# Shaping an antibody against a DUF2624 protein

The target is a DUF2624 domain-containing protein from Bacillaceae: MKFLQHFINQRVQTITAEELLKYADGLDIPLRRREAEEIAFRLRRRRVDLFDEYQREELLREVADITGEQTARKLQKLLAMFE

The starting binder is an antibody Fv: VH: EVQLQQSGAELVKPGASVKLSCTASGFLAYLMAIHWVKQRPEQGLEWIGRIGMFLGSTKYDPKFQGKATITADTSSNTAYLQLSSLTSEDTAVYYCARTRSLDYWGQGTTLTVSS VL: DIVLTQSQKFMSTSVGDRVSVTCKASQNVEDEFAWYQQKPGQSPKALIYSVSNRYSGVPDRFTGSGSGTDFTLTISNVQSEDLAEYFCQQYDNYPLTFGGGTKLEIK

Co-folded model of the target and the binder:
């Protein structure tokens, strides 16, 4: 549904560093405040379509660049659980 | 609105076990961690451990391993703290709190271990 | 474990005064540092996260400051309802740890 997908993508684009840190704590993903701030900043500056596999993979590469490979792999495994 | 509702006071005998509960509400509560904290008047606040509500992953302060077991029921957004082999040292108020910055706290559950 | 030391167990002050509660960490905790208020008979209430950020509903007279290992909670224009114990907390590394607390008495 195009409207629902748009709403989900908007939510991701407005996510804050504090929200990222709270979810990372709950999902046992290591994340520093500076890393969360950079991720949120990059997400706000572009439109990410989470329903496009290429854009999801690009996001994971950006996360790896900011946080390192271990954190990105944990996120990748978690995202695979929702597919 | 975030709320953490804890179970009522408990009076138990030494050697027994007890299971305390904490039910979380609020937006996406099932994606957050619930942390447990012990308070005794002269000992201050002690972090026991936490559970991620979605994955059930736990971490404990080593001082509480073997004493405390933290579990969760994701469908009801309820975390549990089980304390075993109770002694007078376990008499305390037990709080649940949300996320590692402990931004919201439950009302506390008083546990009294008395013979 | 990261040890947090609140060197003053008790502080006494008067309404309208300015008081500072200090906390030292045994190692750098970056900006993952918080303050709590616990009034008699109540659960702790979060005041400050990330060193200096007030939670919603916390009065402006509560100010957090510091960096690295040395942190301060300052209460300006102290009010009678500020009678409480104040705890610092680090959430940089597990286990999460708290300071021993500072009890603020209002004359």
């Amino acid at each position: 549904m195009k409207f629902l997908q748009h709403f989900i993508n908007q939510r991701v684009q407005t996510i804050t560093a504090e929200e990222l840190l709270k979810y990372a704590d709950g999902l046992d993903i290591p994340l520093r405040r500076r890393e969360a701030e950079e991720i949120a900043f990059r997400l706000r500056r572009r439109r990410v379509d989470l329903f496009d596999e290429y854009q999801r993979e690009e996001l994971l590469r950006e996360v790896a660049d900011i946080t390192g490979e271990q954190t990105a792999r944990k996120l990748q495994k978690l995202l695979a659980m929702f597919e | 609105e975030v709320q953490l509702q804890q179970s009522g006071a408990e009076l138990v005998k030494p050697g027994a076990s007890v299971k305390l509960s904490c039910t979380a509400s609020g937006f996406l509560a099932y994606l957050m961690a619930i942390h447990w904290v012990k308070q005794r008047p002269e000992q201050g606040l002690e972090w026991i451990g936490r559970i991620g509500m979605f994955l059930g992953s736990t971490k404990y302060d080593p001082k509480f391993q073997g004493k405390a077991t933290i579990t969760a029921d994701t469908s009801s957004n309820t975390a549990y703290l089980q304390l075993s082999s109770l002694t007078s040292e376990d008499t305390a108020v037990y709080y649940c709190a949300r996320t590692r910055s402990l931004d919201y706290w439950g009302q506390g559950t008083t546990l009294t271990v008395s013979s | 474990d990261i040890v947090l030391t609140q060197s003053q167990k008790f502080m006494s002050t008067s309404v309208g005064d300015r008081v500072s509660v200090t906390c030292k960490a045994s190692q750098n905790v970056e900006d993952e540092f918080a303050w709590y208020q616990q009034k008699p008979g109540q659960s702790p209430k979060a005041l400050i996260y990330s060193v200096s950020n007030r939670y919603s509903g916390v009065p402006d007279r509560f100010t957090g400051s510091g960096s690295g290992t040395d942190f301060t909670l300052t209460i300006s224009n102290v009010q009678s309802e500020d009678l409480a114990e104040y705890f610092c907390q680090q959430y940089d590394n597990y286990p999460l740890t708290f300071g021993g607390g500072t009890k603020l008495e209002i004359k």

The site is mostly helical. It combines charged residues, including E18, K22, D25, D28 and R33, with nonpolar and aromatic ones such as L4, F7, Y23, L27, M81 and F82. Target residues carry no prefix, while H: and L: mark the binder's heavy and light chains, each numbered sequentially.

Every structure and outcome here comes from computer prediction, with nothing measured in a laboratory. Each step starts from the best design so far, called the reference, and is compared with it.

## CDR-H3 and the helix around K22

H:D103 forms a salt bridge with K22, so what follows from D to G at position H:103? The variant ranks worse and is set aside. It cannot be placed reliably on the target, but losing the negative charge beside the lysine is a plausible cause.

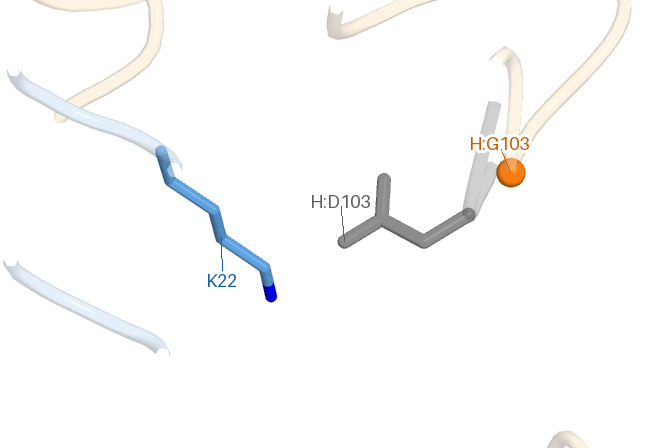
D to G at position H:103, with the old side chain in gray, the new residue in orange and target K22 in blue. Here and below, any dashes link polar atoms that lie close in one sampled model; the text goes by what most predictions agree on, which may be fewer bonds.

H:R100 lies against D25 and hydrogen-bonds to it through the backbone. What does R to Y at position H:100 do? The modelled interface improves greatly, and this design becomes the reference. The tyrosine hydrogen-bonds to E18 and rests against L21, K22 and D25. Elsewhere, H:S57 gains a hydrogen bond to D28 and H:S101 gains one to K22, while a few contacts disappear, including the bond from H:H35 to D25. The ring probably suits this helix because it covers the carbon-rich parts of several side chains while offering a hydroxyl to the glutamate.

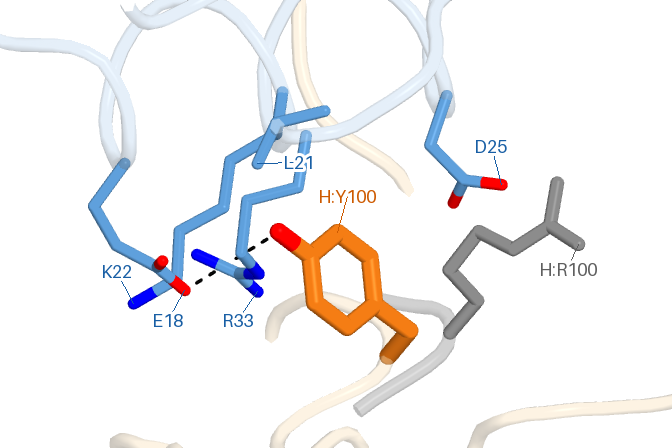
R to Y at position H:100, among target E18, L21, K22, D25 and R33.

H:G52 only grazes G26. What if G to A at position H:52 accompanies Y to R at position H:100, removing the ring from E18, L21, K22 and D25? The predicted effect is strongly negative, and the reference stays. No dependable arrangement emerges. Undoing the previous step could account for this, so the alanine's own effect is unknown.

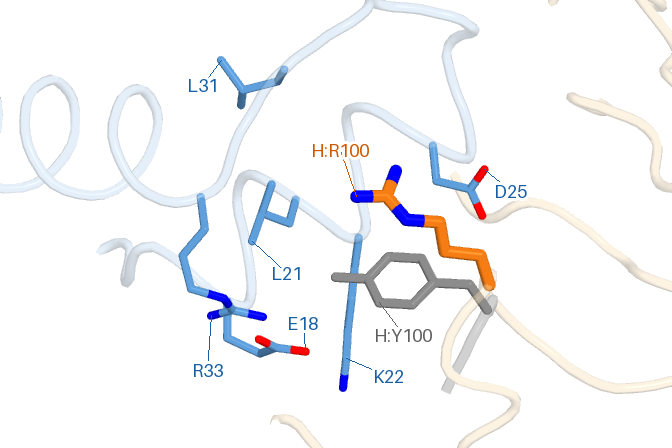
Y to R at position H:100, near target E18, L21, K22 and D25.

## The polar contacts and their nonpolar neighbours

H:S57 hydrogen-bonds to D28, H:S101 does the same with K22, and framework residue L:Y49 leans on E18. How does the design fare with S to G at position H:57, S to T at position H:101 and Y to Q at position L:49? Together they are predicted to impair binding, and none is kept. The glycine backbone still bonds to D28, and both threonine and glutamine bond to K22. However, H:Y100 loses its hydrogen bond to E18, and L:S50 switches from R33 to E18. This rearranged network may be less favorable, though no single replacement can be blamed.

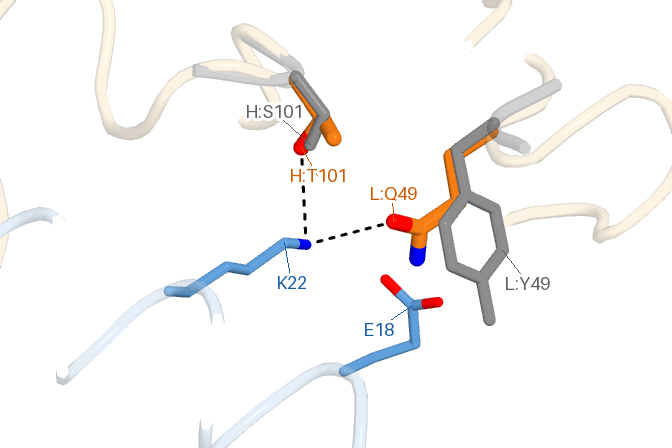
S to T at position H:101 and Y to Q at position L:49, with target E18 and K22.

H:F27 touches F7 and R11, H:D103 pairs with K22, and L:S50 hydrogen-bonds to R33. What comes of F to L at position H:27, D to E at position H:103 and S to I at position L:50? The modelled interface deteriorates, leaving the reference unchanged. Glutamate preserves the salt bridge, but leucine reaches only F7, isoleucine meets R33 without a hydrogen bond, and L:Y49 leaves E18. Several small losses may be adding up.

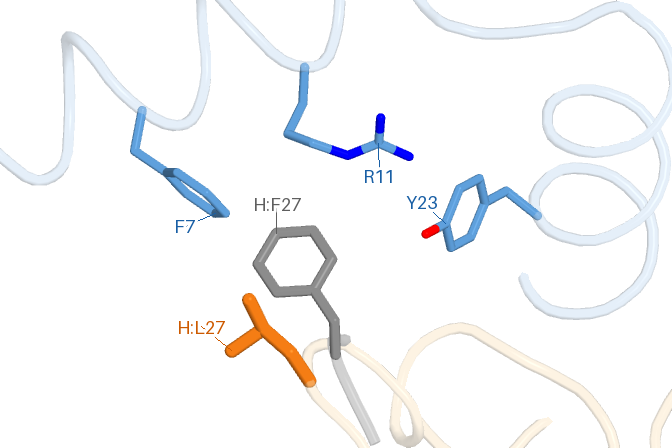
F to L at position H:27, beside target F7, R11 and Y23.

H:M32 contacts Y23, H:F54 sits against L27, M81 and F82, and L:D31 now has no stable partner. Where do M to L at position H:32, F to L at position H:54 and D to Q at position L:31 lead? The set is predicted to be advantageous, and all three enter the reference. H:L32 touches both K22 and Y23, H:L54 retains L27, and L:Q31 brushes R33. H:R98 also no longer sits close to K22, although L:S50 loses its bond to R33. Better packing and less charge repulsion around K22 could explain the gain, but the credit cannot be divided.

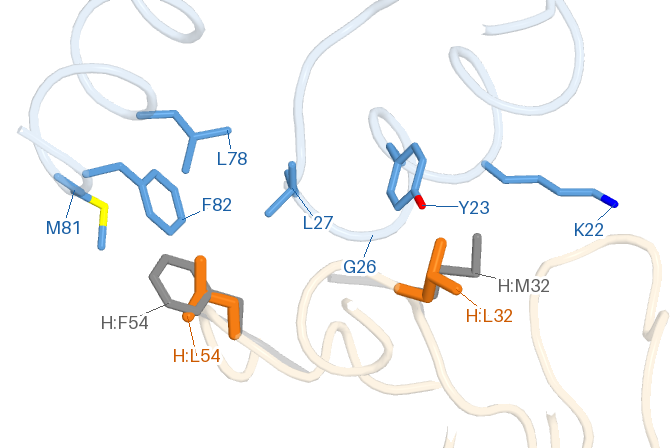
F to L at position H:54 and M to L at position H:32, with target K22, Y23, L27, M81 and F82.

## CDR-H3 and CDR-H1

Given the hydrogen bond from H:S101 to K22, what is the effect of S to H at position H:101? This replacement is predicted to be damaging, so serine stays. Histidine bonds to E18 instead, H:R98 is again close to K22, and D28 loses its salt bridge with H:R50 and its hydrogen bond with H:S57. The larger side chain seems to gain one partner at the expense of the wider network.

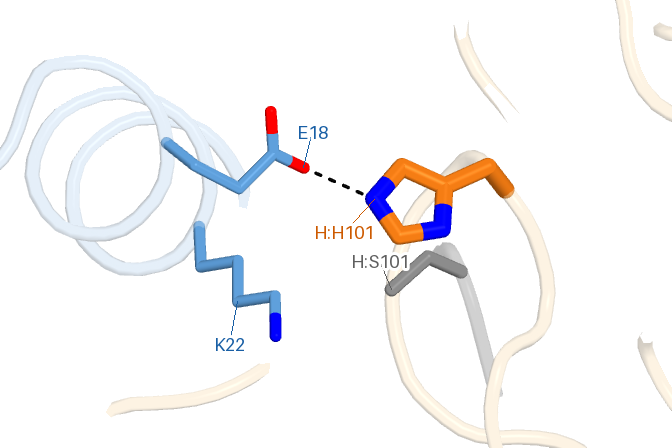
S to H at position H:101, with target E18 and K22.

H:Y30 rests on F82. Does removing its hydroxyl, through Y to F at position H:30, matter? The change is predicted to be tolerated, ranking about level, and the reference is retained. The phenylalanine makes no persistent target contact, which suggests that the tyrosine's contact contributes little in this setting.

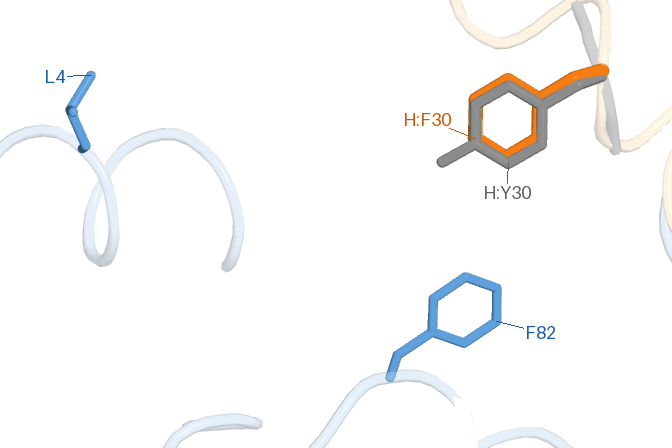
Y to F at position H:30, near target L4 and F82.

H:L31 touches Y23, H:L32 touches K22 and Y23, and H:Y100 spans the helix from E18 to D25. What happens with L to Q at position H:31, L to N at position H:32 and Y to F at position H:100? The design ranks far worse and is dropped. Its placement is too uncertain to read contacts from. Two nonpolar side chains become polar and the hydroxyl available to E18 disappears, so either or both may be responsible.

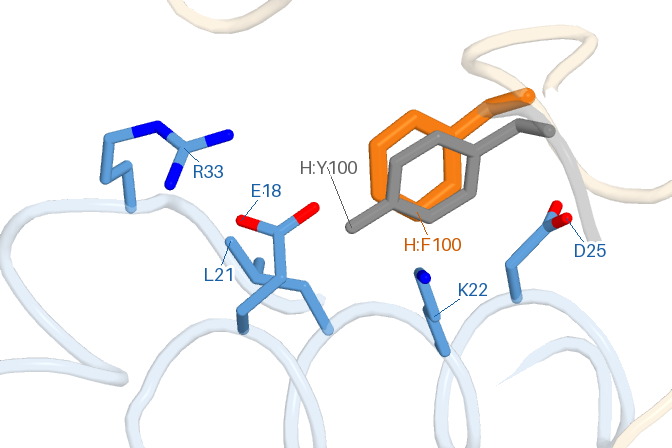
Y to F at position H:100, with target E18, L21, K22, D25 and R33.

H:D103 still pairs with K22, while L:Y91 in CDR-L3 lightly touches E18 and R33. How do D to E at position H:103 and Y to G at position L:91 turn out? The modelled interface deteriorates sharply, and neither is carried forward. The salt bridge to K22 survives, but H:S101 loses its bond to that lysine, and H:R50 and H:S57 lose their polar links to D28. New contacts with D25 apparently do not compensate. L:Y91 may support the neighbouring loops, or the longer glutamate may shift them.

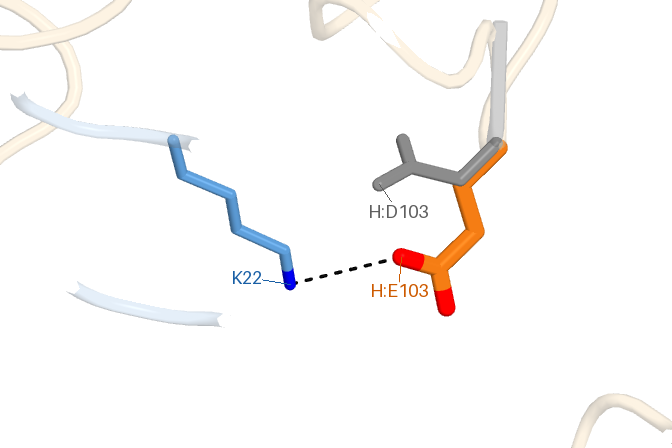
D to E at position H:103 beside target K22, with the old binder laid onto the new pose.

What about S to L at position H:101, which exchanges the hydroxyl bonded to K22 for a nonpolar group? The predicted effect is negative, and serine remains. Leucine only skims E18 and K22, and H:R98 again approaches the like-charged K22. Taken with the histidine result, this points to a preference for a small side chain that can bond to the lysine.

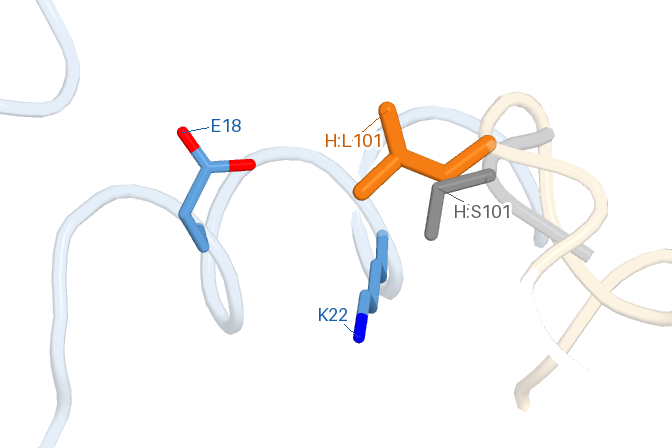
S to L at position H:101, near target E18 and K22.

H:A33 grazes D25 and G26, H:G52 grazes G26, and H:Y100 contacts E18, L21, K22 and D25. What results from A to L at position H:33, G to S at position H:52 and Y to G at position H:100? The combination is predicted to impair binding severely and is discarded. The modelled complex is unreliable. Loss of the tyrosine ring is a likely contributor, and added bulk near G26 could be another.

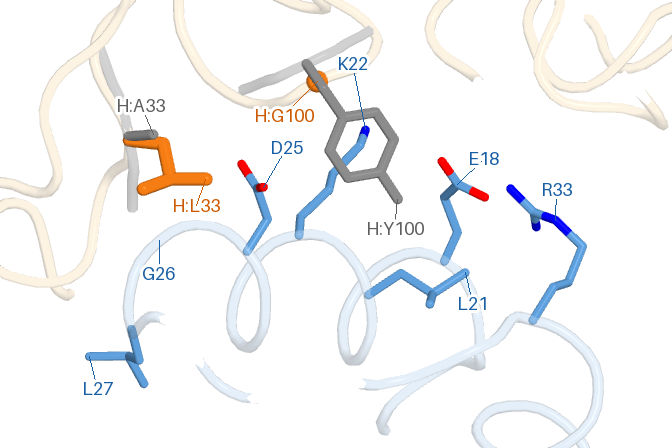
Y to G at position H:100 and A to L at position H:33, laid onto the earlier design's pose near target E18, K22, D25 and G26.

## The nonpolar surface from L27 to F7

H:L54 lies against L27. How does L to R at position H:54 compare? It ranks worse, so leucine is kept. Arginine still touches L27, and the contacts alone do not explain the difference. Placing a charge against a nonpolar surface may be the cost.

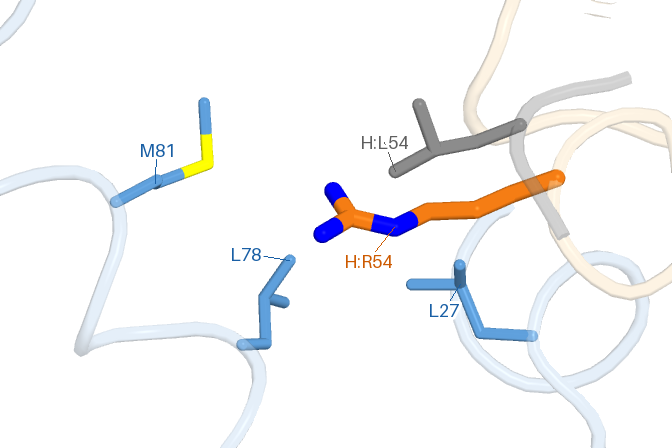
L to R at position H:54, with target L27, L78 and M81.

With H:L54 on L27 and L:Y49 on E18, what do L to Y at position H:54 and Y to F at position L:49 bring? The predicted effect is about neutral, and the reference stands. Both rings keep their predecessors' partners, and H:L55 gains a contact with D28. Position H:54 appears to have room for an aromatic ring, and the hydroxyl at L:49 seems dispensable in this pairing.

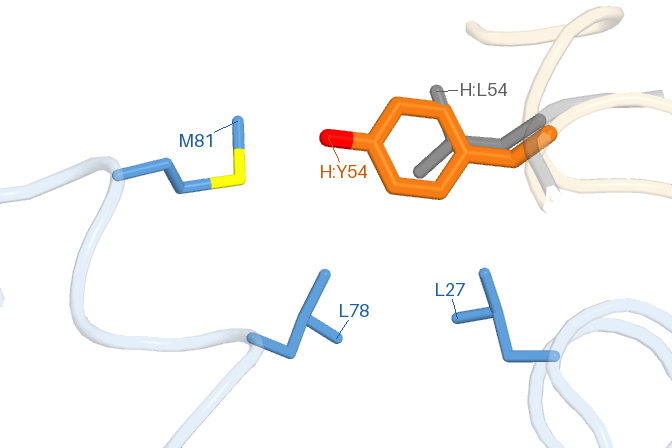
L to Y at position H:54, beside target L27, L78 and M81.

H:F27 contacts F7, and H:Y30 contacts F82. What follows from F to V at position H:27 together with Y to F at position H:30? The pair is predicted to improve binding and joins the reference. Valine keeps F7, H:F30 reaches both L4 and F82, and H:L28 gains a contact with R11. Because the H:30 replacement is neutral alone, the valine appears to matter, either by itself or in combination. Its smaller size may let CDR-H1 settle more closely against the target.

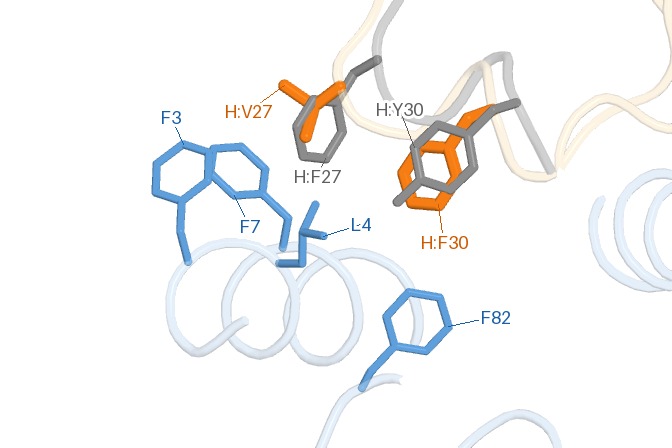
F to V at position H:27 and Y to F at position H:30, with target F3, L4, F7 and F82.

## The interface as a whole

The best design overall, which ranks far better than the start, is: VH: EVQLQQSGAELVKPGASVKLSCTASGVLAFLLAIHWVKQRPEQGLEWIGRIGMLLGSTKYDPKFQGKATITADTSSNTAYLQLSSLTSEDTAVYYCARTYSLDYWGQGTTLTVSS VL: DIVLTQSQKFMSTSVGDRVSVTCKASQNVEQEFAWYQQKPGQSPKALIYSVSNRYSGVPDRFTGSGSGTDFTLTISNVQSEDLAEYFCQQYDNYPLTFGGGTKLEIK

It carries H:V27, H:F30, H:L32, H:L54, H:Y100 and L:Q31, and its interface is predicted with confidence.

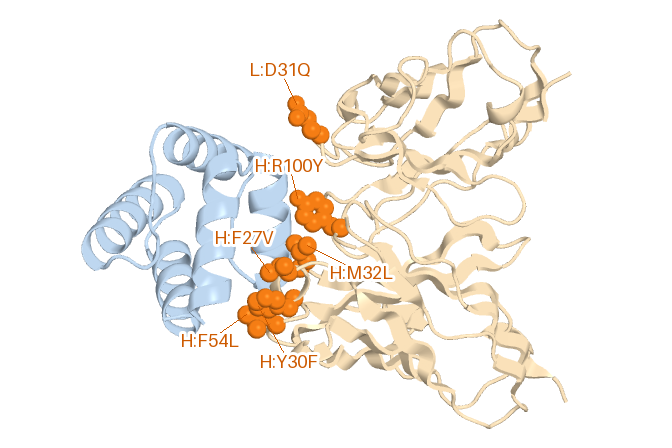
The final complex, with the target in pale blue, the binder in pale orange and side chains that differ from the start as orange spheres.

The predictions most clearly favor tyrosine at H:100, covering L21, K22 and D25 while bonding to E18. Around K22, they favor a small hydrogen-bonding serine at H:101 and an aspartate at H:103. Other polar contacts in the final model link H:R50 to D25 and D28, H:S57 to D28, L:Y94 to D25, L:S50 to E18 and L:E32 to R33.

Against the nonpolar surface, the favored combination has valine at H:27, phenylalanine at H:30 and leucines at H:28, H:31, H:32, H:54 and H:55, although those at H:28 and H:55 are never varied. The predictions argue against arginine at H:54 or H:100, bulky residues at H:101 and glycine at H:103. Polar residues at H:31 and H:32, added bulk at H:33 and H:52, and glycine at L:91 also warrant caution, though that evidence comes only from combined replacements.